The target is a thioredoxin from an unclassified Chlorovirus. Its binding site is a largely hydrophobic patch formed by two helical stretches.

Target sequence: MRTFHFCRYTYISTKHHYVFCLDYYIRMQTISVGTHLQLFRGIQSGRRHAIVKFTSKGCLACRKMTREFAKMSEVPVDVYDVEYFDNKALGNFFSIKSVPTAILFEGGAQIYRVSGIKGVQDFMNITSGIAANELCIINWDA

The starting minibinder, our first working design: MISKEMDEIIIEILEVIDKLKEKRKKGEITKEEIKKAVEKFVKEAEKRFSKKSSDEEKKKLNDFVSSLIEEL

Backbone model:
Amino acid sequence: MRTFHFCRYTYISTKHHYVFCLDYYIRMQTISVGTHLQLFRGIQSGRRHAIVKFTSKGCLACRKMTREFAKMSEVPVDVYDVEYFDNKALGNFFSIKSVPTAILFEGGAQIYRVSGIKGVQDFMNITSGIAANELCIINWDA
Amino acid sequence: MISKEMDEIIIEILEVIDKLKEKRKKGEITKEEIKKAVEKFVKEAEKRFSKKSSDEEKKKLNDFVSSLIEEL
């Protein structure tokens, strides 16, 4: 017998079956960005809600932001982790002035950002509320 | 802010760059040939901006591409 996790807000089926509320669609996923292309494709064609997080090794505040974001494990958002000092072109493109900085995307549009640790909880509350609300509203197959 | 047109152009440019980098690894193309091809592609892509696209978006695209070329 196969076990499926129910979408706690809504569910949609292409043939009136419960298929689209799998663990993947309700869990936060973290992606270490290896290429610029991976990032831009993820923002534009990936999950509706994405976070791009700029960090660096040895940054204690970055570790704290990462620990706080791990608390969103049941939020349907992709987190793209970008090493700032290896990706200055991306940093400049997104106007990153310091690490850590996180940007929340909805359907490819930047809708919120936070720099440093102050405000991380507000950022997470906004992310969780918007991502959960979009799942409850969206009907994928009418 | 990033328009949908700019995003599509950036993805296209990055796809071109990735393909040309693979050719460079095989010795089929030089770094200078990659630079010229990318610059030509960007000039053609800029023609697709709507007249309402801001100079700011065009500048962001050109700055980003310049940085990509420097990484070659």

Target Phe40 and Phe93 form the center of the patch, surrounded by His36, Leu37, Arg41, Gln44, Ala89, Leu90 and Phe94. The 72-residue binder covers it with helices 1 and 3 and its N-terminal loop. All structures and binding effects here are computed, not measured.

## Mutant 1

With Ile11 to Gln, Leu14 to Ile and Glu15 to Trp, predicted binding goes down sharply. The original helix 1 residues cover target Leu37 and Phe40, and Glu15 forms a salt bridge with target Arg41. The mutant cannot be placed reliably, so lost hydrophobic cover and charge pairing are only plausible causes.

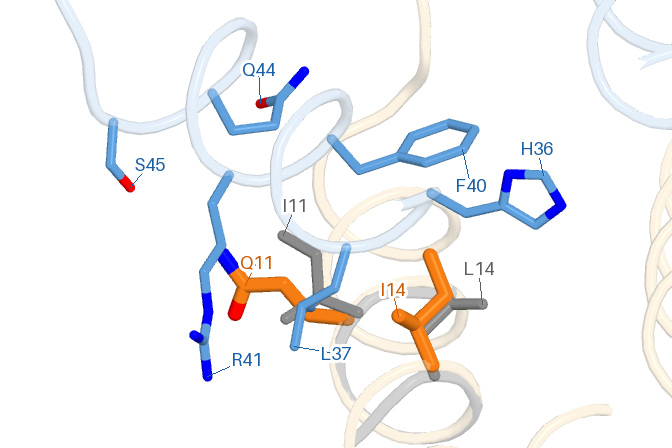
Ile11 to Gln and Leu14 to Ile, laid onto the earlier pose, with old side chains gray, new ones orange, and target residues including Leu37, Phe40 and Arg41 blue. Only one of the repeated predictions is pictured each time, with dashes for its possible hydrogen bonds; the discussion ignores those that don't recur across predictions.

## Mutant 2

Introducing Ser3 to Asn and Phe64 to Tyr increases predicted affinity. On helix 3, Tyr64 keeps the old ring's contacts with target Phe40, Ala89, Leu90 and Phe93, and adds packing and a hydrogen bond with His36. Binder Met1 also settles onto the patch. Loop position 3 makes no lasting contact either way, so the new hydroxyl is the likelier cause, though it is not tested alone. Both changes enter the working design.

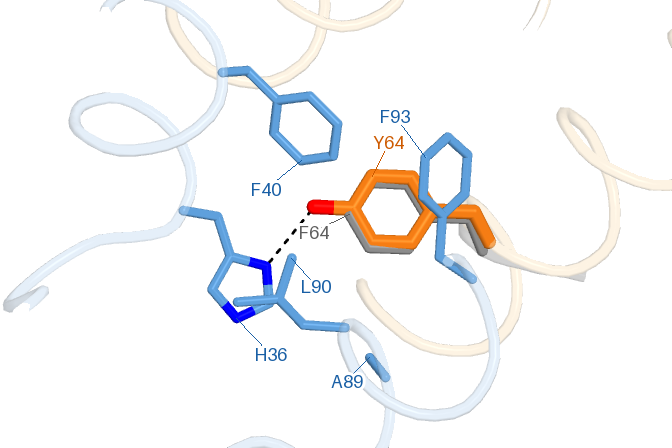
Phe64 to Tyr among target His36, Phe40 and Phe93.

## Mutant 3

Changing Met1 to Asn and Lys4 to Ala is predicted to preserve affinity. Asn1 gives up methionine's contacts with target Phe40, Ile43, Phe93, Phe94 and Gly108, while Ala4 only grazes target Gln44. Those Met1 contacts seem dispensable, perhaps offset by new packing from binder Met6 and Ile11. Neither change is kept.

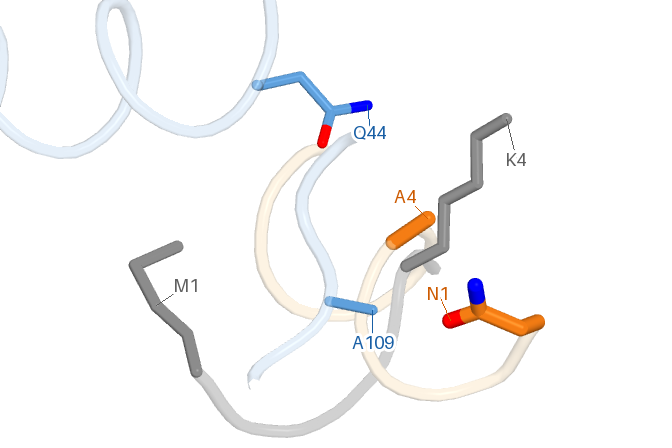
Met1 to Asn and Lys4 to Ala near target Gln44 and Ala109, with the old binder laid onto the new pose.

## Mutant 4

The binder bearing Met1 to Phe and Tyr64 to Val is expected to stick far worse than the working design. No trustworthy pose emerges. Valine has neither tyrosine's broad ring nor its hydroxyl for target His36, though the bulkier Phe1 may share the blame.

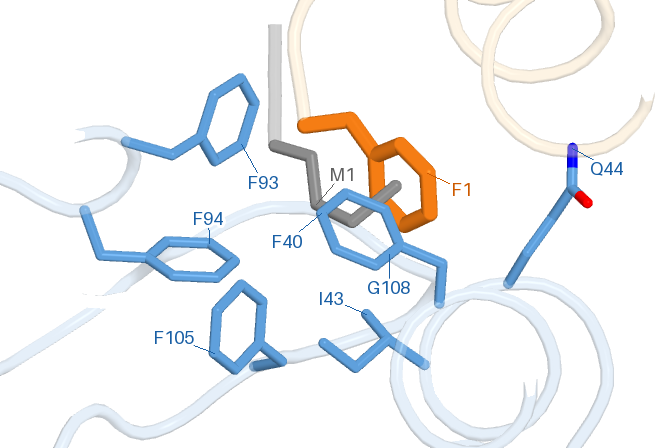
Met1 to Phe near target Phe40, Ile43 and Phe94.

## Mutant 5

With Glu8 to Lys, Leu20 to Ala and Glu33 to Asp included, modelled binding tracks the working design closely. These positions on helices 1 and 2 do not engage the target before or after, which probably explains why even a charge reversal is tolerated. None is carried forward.

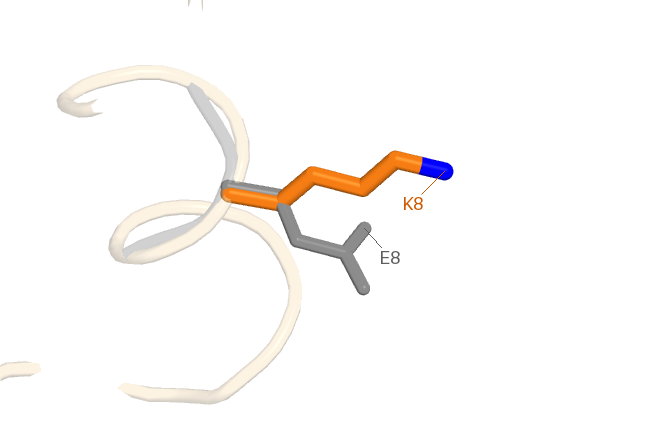
Glu8 to Lys, with no target residue near enough to draw.

## Mutant 6

Adding Met1 to Leu and Leu14 to Ile is expected to make binding much weaker. Leu1 retains methionine's contacts, but Ile14 loses target His36, and binder Glu15 stops packing against target Arg41. Isoleucine branches closer to the backbone than leucine, so shape may matter at position 14 as well as hydrophobicity.

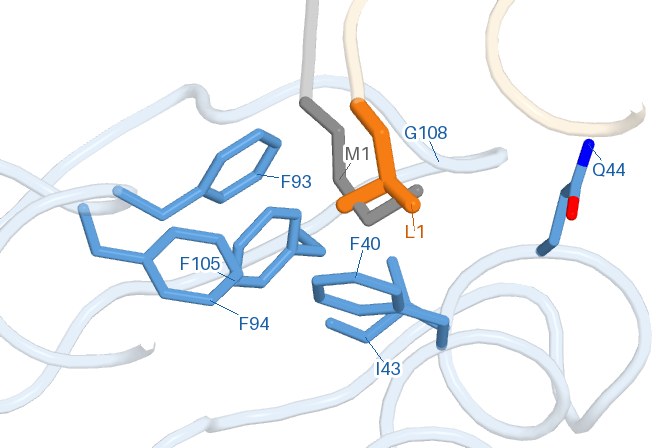
Met1 to Leu beside target Phe40, Ile43 and Phe93.

## Mutant 7

With Ile10 to Leu, Leu14 to Phe and Tyr64 to Trp, computed binding drops steeply. All three original residues lie against target Phe40, so larger rings could crowd the center of the interface. With the mutant's pose uncertain, this remains an inference.

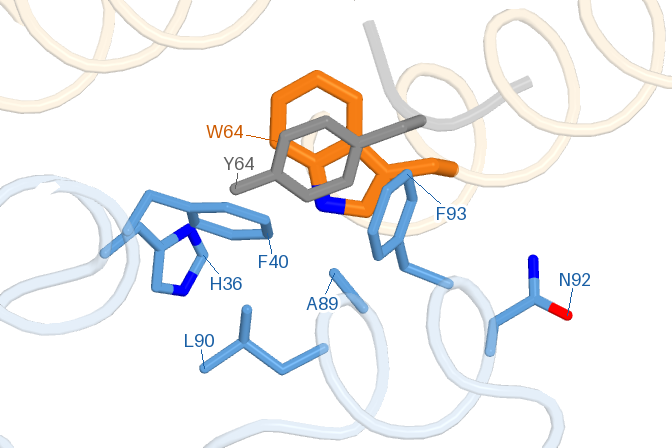
Tyr64 to Trp with target His36, Phe40 and Phe93.

## Mutant 8

Introducing Asp7 to Ser and Ile11 to Glu decreases predicted affinity. Ser7, on helix 1, rests against target Gln44, but Glu11 loses isoleucine's contacts with target Phe40 and Gln44, touching Leu37 and Arg41. A carboxylate probably suits this hydrophobic spot poorly, and no new salt bridge compensates.

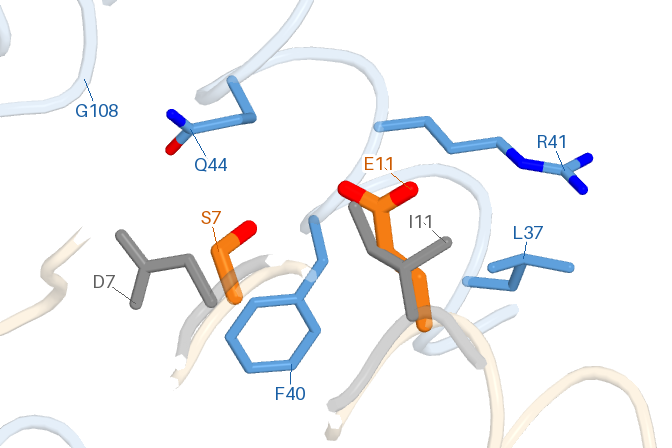
Ile11 to Glu and Asp7 to Ser near target Leu37, Arg41 and Gln44.

## Mutant 9

Changing Leu14 to Phe and Leu68 to Arg is predicted to reduce affinity greatly, and leaves no dependable pose. Leu14 nestles against target His36, Leu37 and Phe40, whereas Leu68 on helix 3 only brushes His36. An oversized ring is a reasonable suspect, but the added charge cannot be cleared.

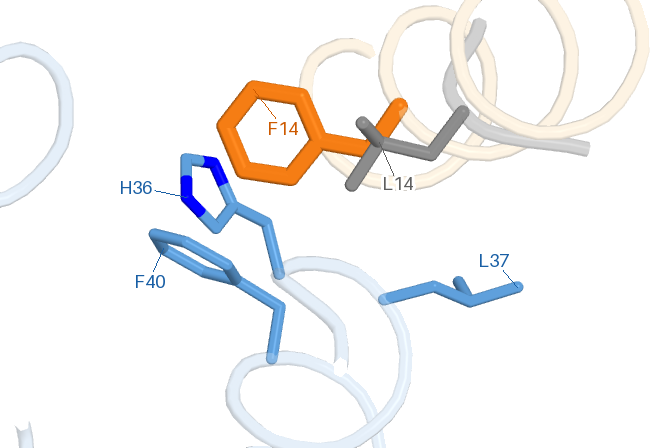
Leu14 to Phe beside target His36, Leu37 and Phe40.

## Mutant 10

The binder bearing Asp7 to Glu, Ile10 to Leu and Glu71 to Arg is modelled to stick far worse. Glu7 reaches target Gln44, Leu10 still meets target Phe40 and Phe93, and position 71 on helix 3 loses only glancing contacts. Binder Met1 sheds much of its packing, but mutant 3 tolerates that. The contacts do not explain so large a drop.

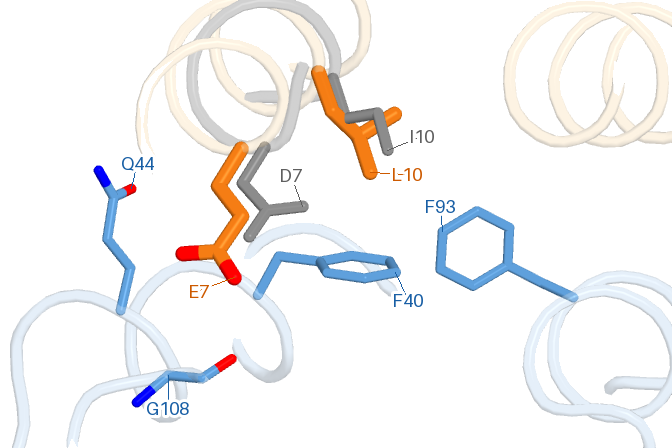
Ile10 to Leu and Asp7 to Glu with target Phe40, Gln44 and Phe93.

## Mutant 11

With Ile10 to Leu, Leu14 to Ala and Glu15 to Asn included, the binder is predicted to underperform the working design. Leu10 and Ala14 keep the same target neighbors, but alanine offers less surface, and neutral Asn15 forfeits the salt bridge to target Arg41. These losses may outweigh new contacts from binder Leu68 and Glu71.

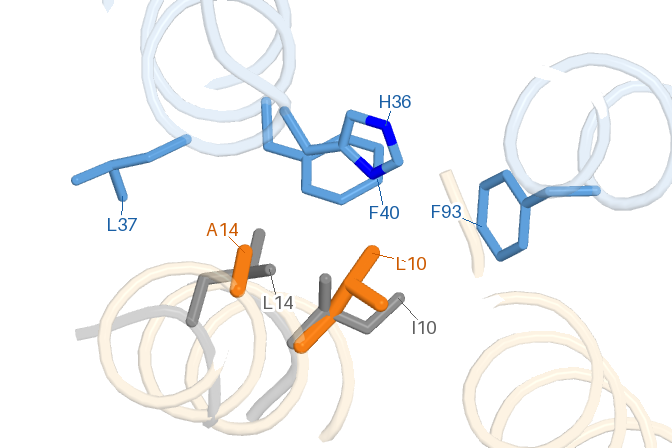
Leu14 to Ala and Ile10 to Leu with target Leu37, Phe40 and Phe93.

## Mutant 12

Adding Asp7 to Glu and Leu14 to Met is expected to weaken binding severely. Met14 retains leucine's partners, while Glu7 lies against target Phe40 and Gln44, and binder Met1 again loses packing. A charge beside that ring, or methionine's flexibility at position 14, could be costly.

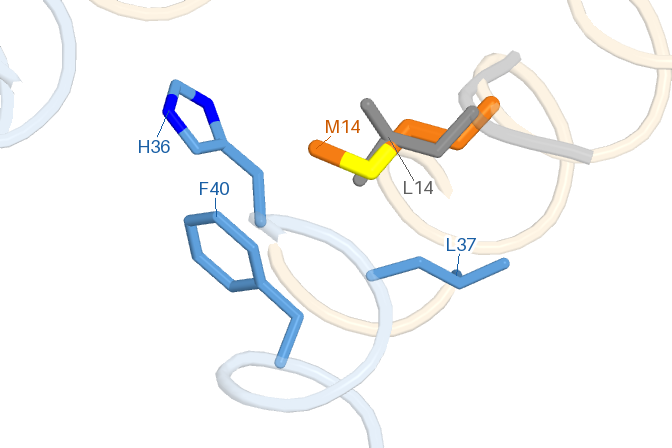
Leu14 to Met against target His36, Leu37 and Phe40.

## Mutant 13

With Ile2 to Trp, Lys60 to Phe and Ser67 to Ile, predicted binding falls a long way. Originally, Ile2 and Lys60 touch target Phe93, the lysine also hydrogen bonding to its backbone, and Ser67 sits against target Ala89. Extra bulk or loss of that bond may be responsible, but the mutant's placement is too uncertain to tell.

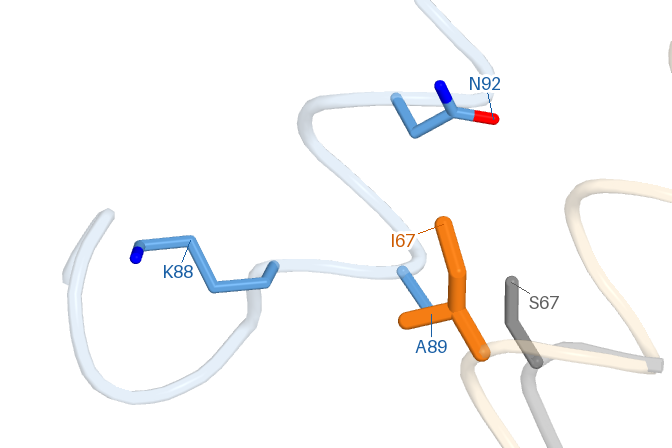
Ser67 to Ile near target Lys88, Ala89 and Asn92.

## Mutant 14

Introducing Met1 to Asn, Ile2 to Leu and Asp7 to Ala raises predicted affinity. Where Ile2 touches only target Phe93, Leu2 also covers Phe40, Ile43 and Phe94, taking over from binder Met1. Ala7 drops a charge and fits against target Gln44. Since Asn1 brings no gain in mutant 3, Leu2 and Ala7 are the likelier contributors, though neither is isolated. All three join the working design.

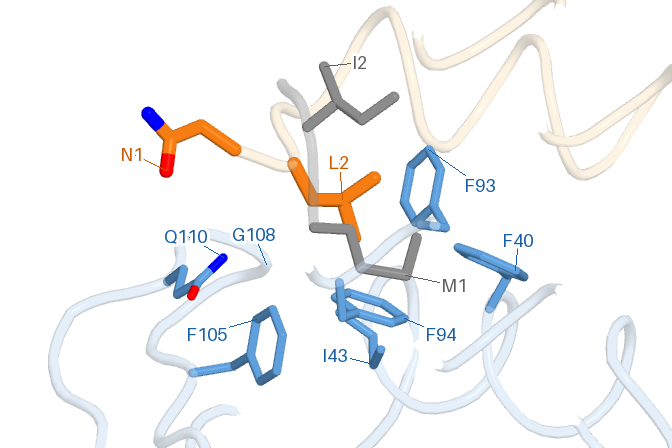
Met1 to Asn and Ile2 to Leu near target Phe40, Ile43, Phe93 and Phe94, with the old binder laid onto the new pose.

## Mutant 15

Changing Lys4 to Ala and Lys58 to Leu is predicted to leave affinity about the same. Position 4 skims target Gln44 either way, and position 58 on helix 3 stays out of the interface, so little seems at stake. Neither change is kept.

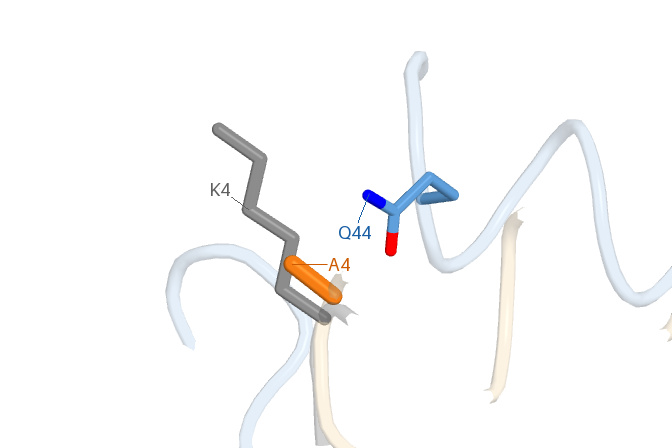
Lys4 to Ala near target Gln44.

## Mutant 16

The binder bearing Asn1 to Leu, Tyr64 to Leu and Glu71 to Ile is expected to hold the target far less well. Leu64 loses the hydrogen bond to target His36 and the packing against His36 and Leu90. Positions 1 and 71 are marginal to the interface, making the missing tyrosine the probable cause.

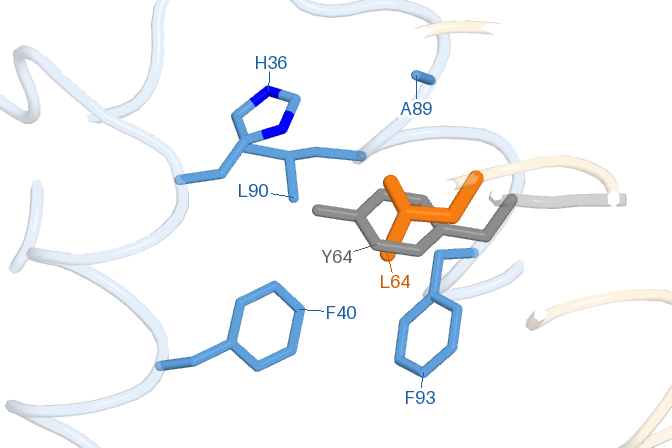
Tyr64 to Leu among target His36, Phe40 and Leu90.

## The resulting design

The best design is mutant 14, predicted to bind far better than the start. It carries Met1 to Asn, Ile2 to Leu, Ser3 to Asn, Asp7 to Ala and Phe64 to Tyr.

Its sequence: NLNKEMAEIIIEILEVIDKLKEKRKKGEITKEEIKKAVEKFVKEAEKRFSKKSSDEEKKKLNDYVSSLIEEL

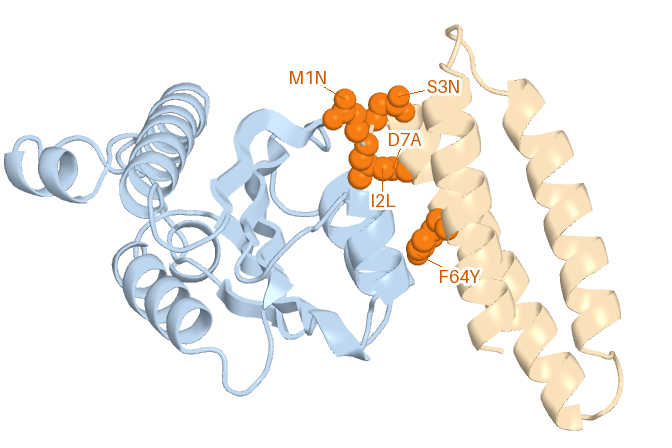
The final complex, with the target pale blue, the binder pale orange and side chains that differ from the start as orange spheres.

The predictions favor closely fitted hydrophobic cover around target Phe40 and Phe93, supplied by binder Leu2, Ile10, Ile11, Leu14 and Tyr64, with a small, uncharged Ala7 alongside. The favored design also has polar anchors: binder Tyr64 to target His36, binder Glu15 to target Arg41, and binder Lys60 to the backbone of target Phe93.

Because the changes come in groups, rules for single positions are inferences. Still, every mutant replacing Ile10, Ile11, Leu14 or Tyr64 loses predicted affinity, even with conservative swaps, while changes confined to positions outside the interface do little. The predictions therefore favor keeping leucine at 14 and tyrosine at 64, and avoiding glutamate at 7, polar residues at 11, loss of the acid at 15 and extra bulk in the contact face.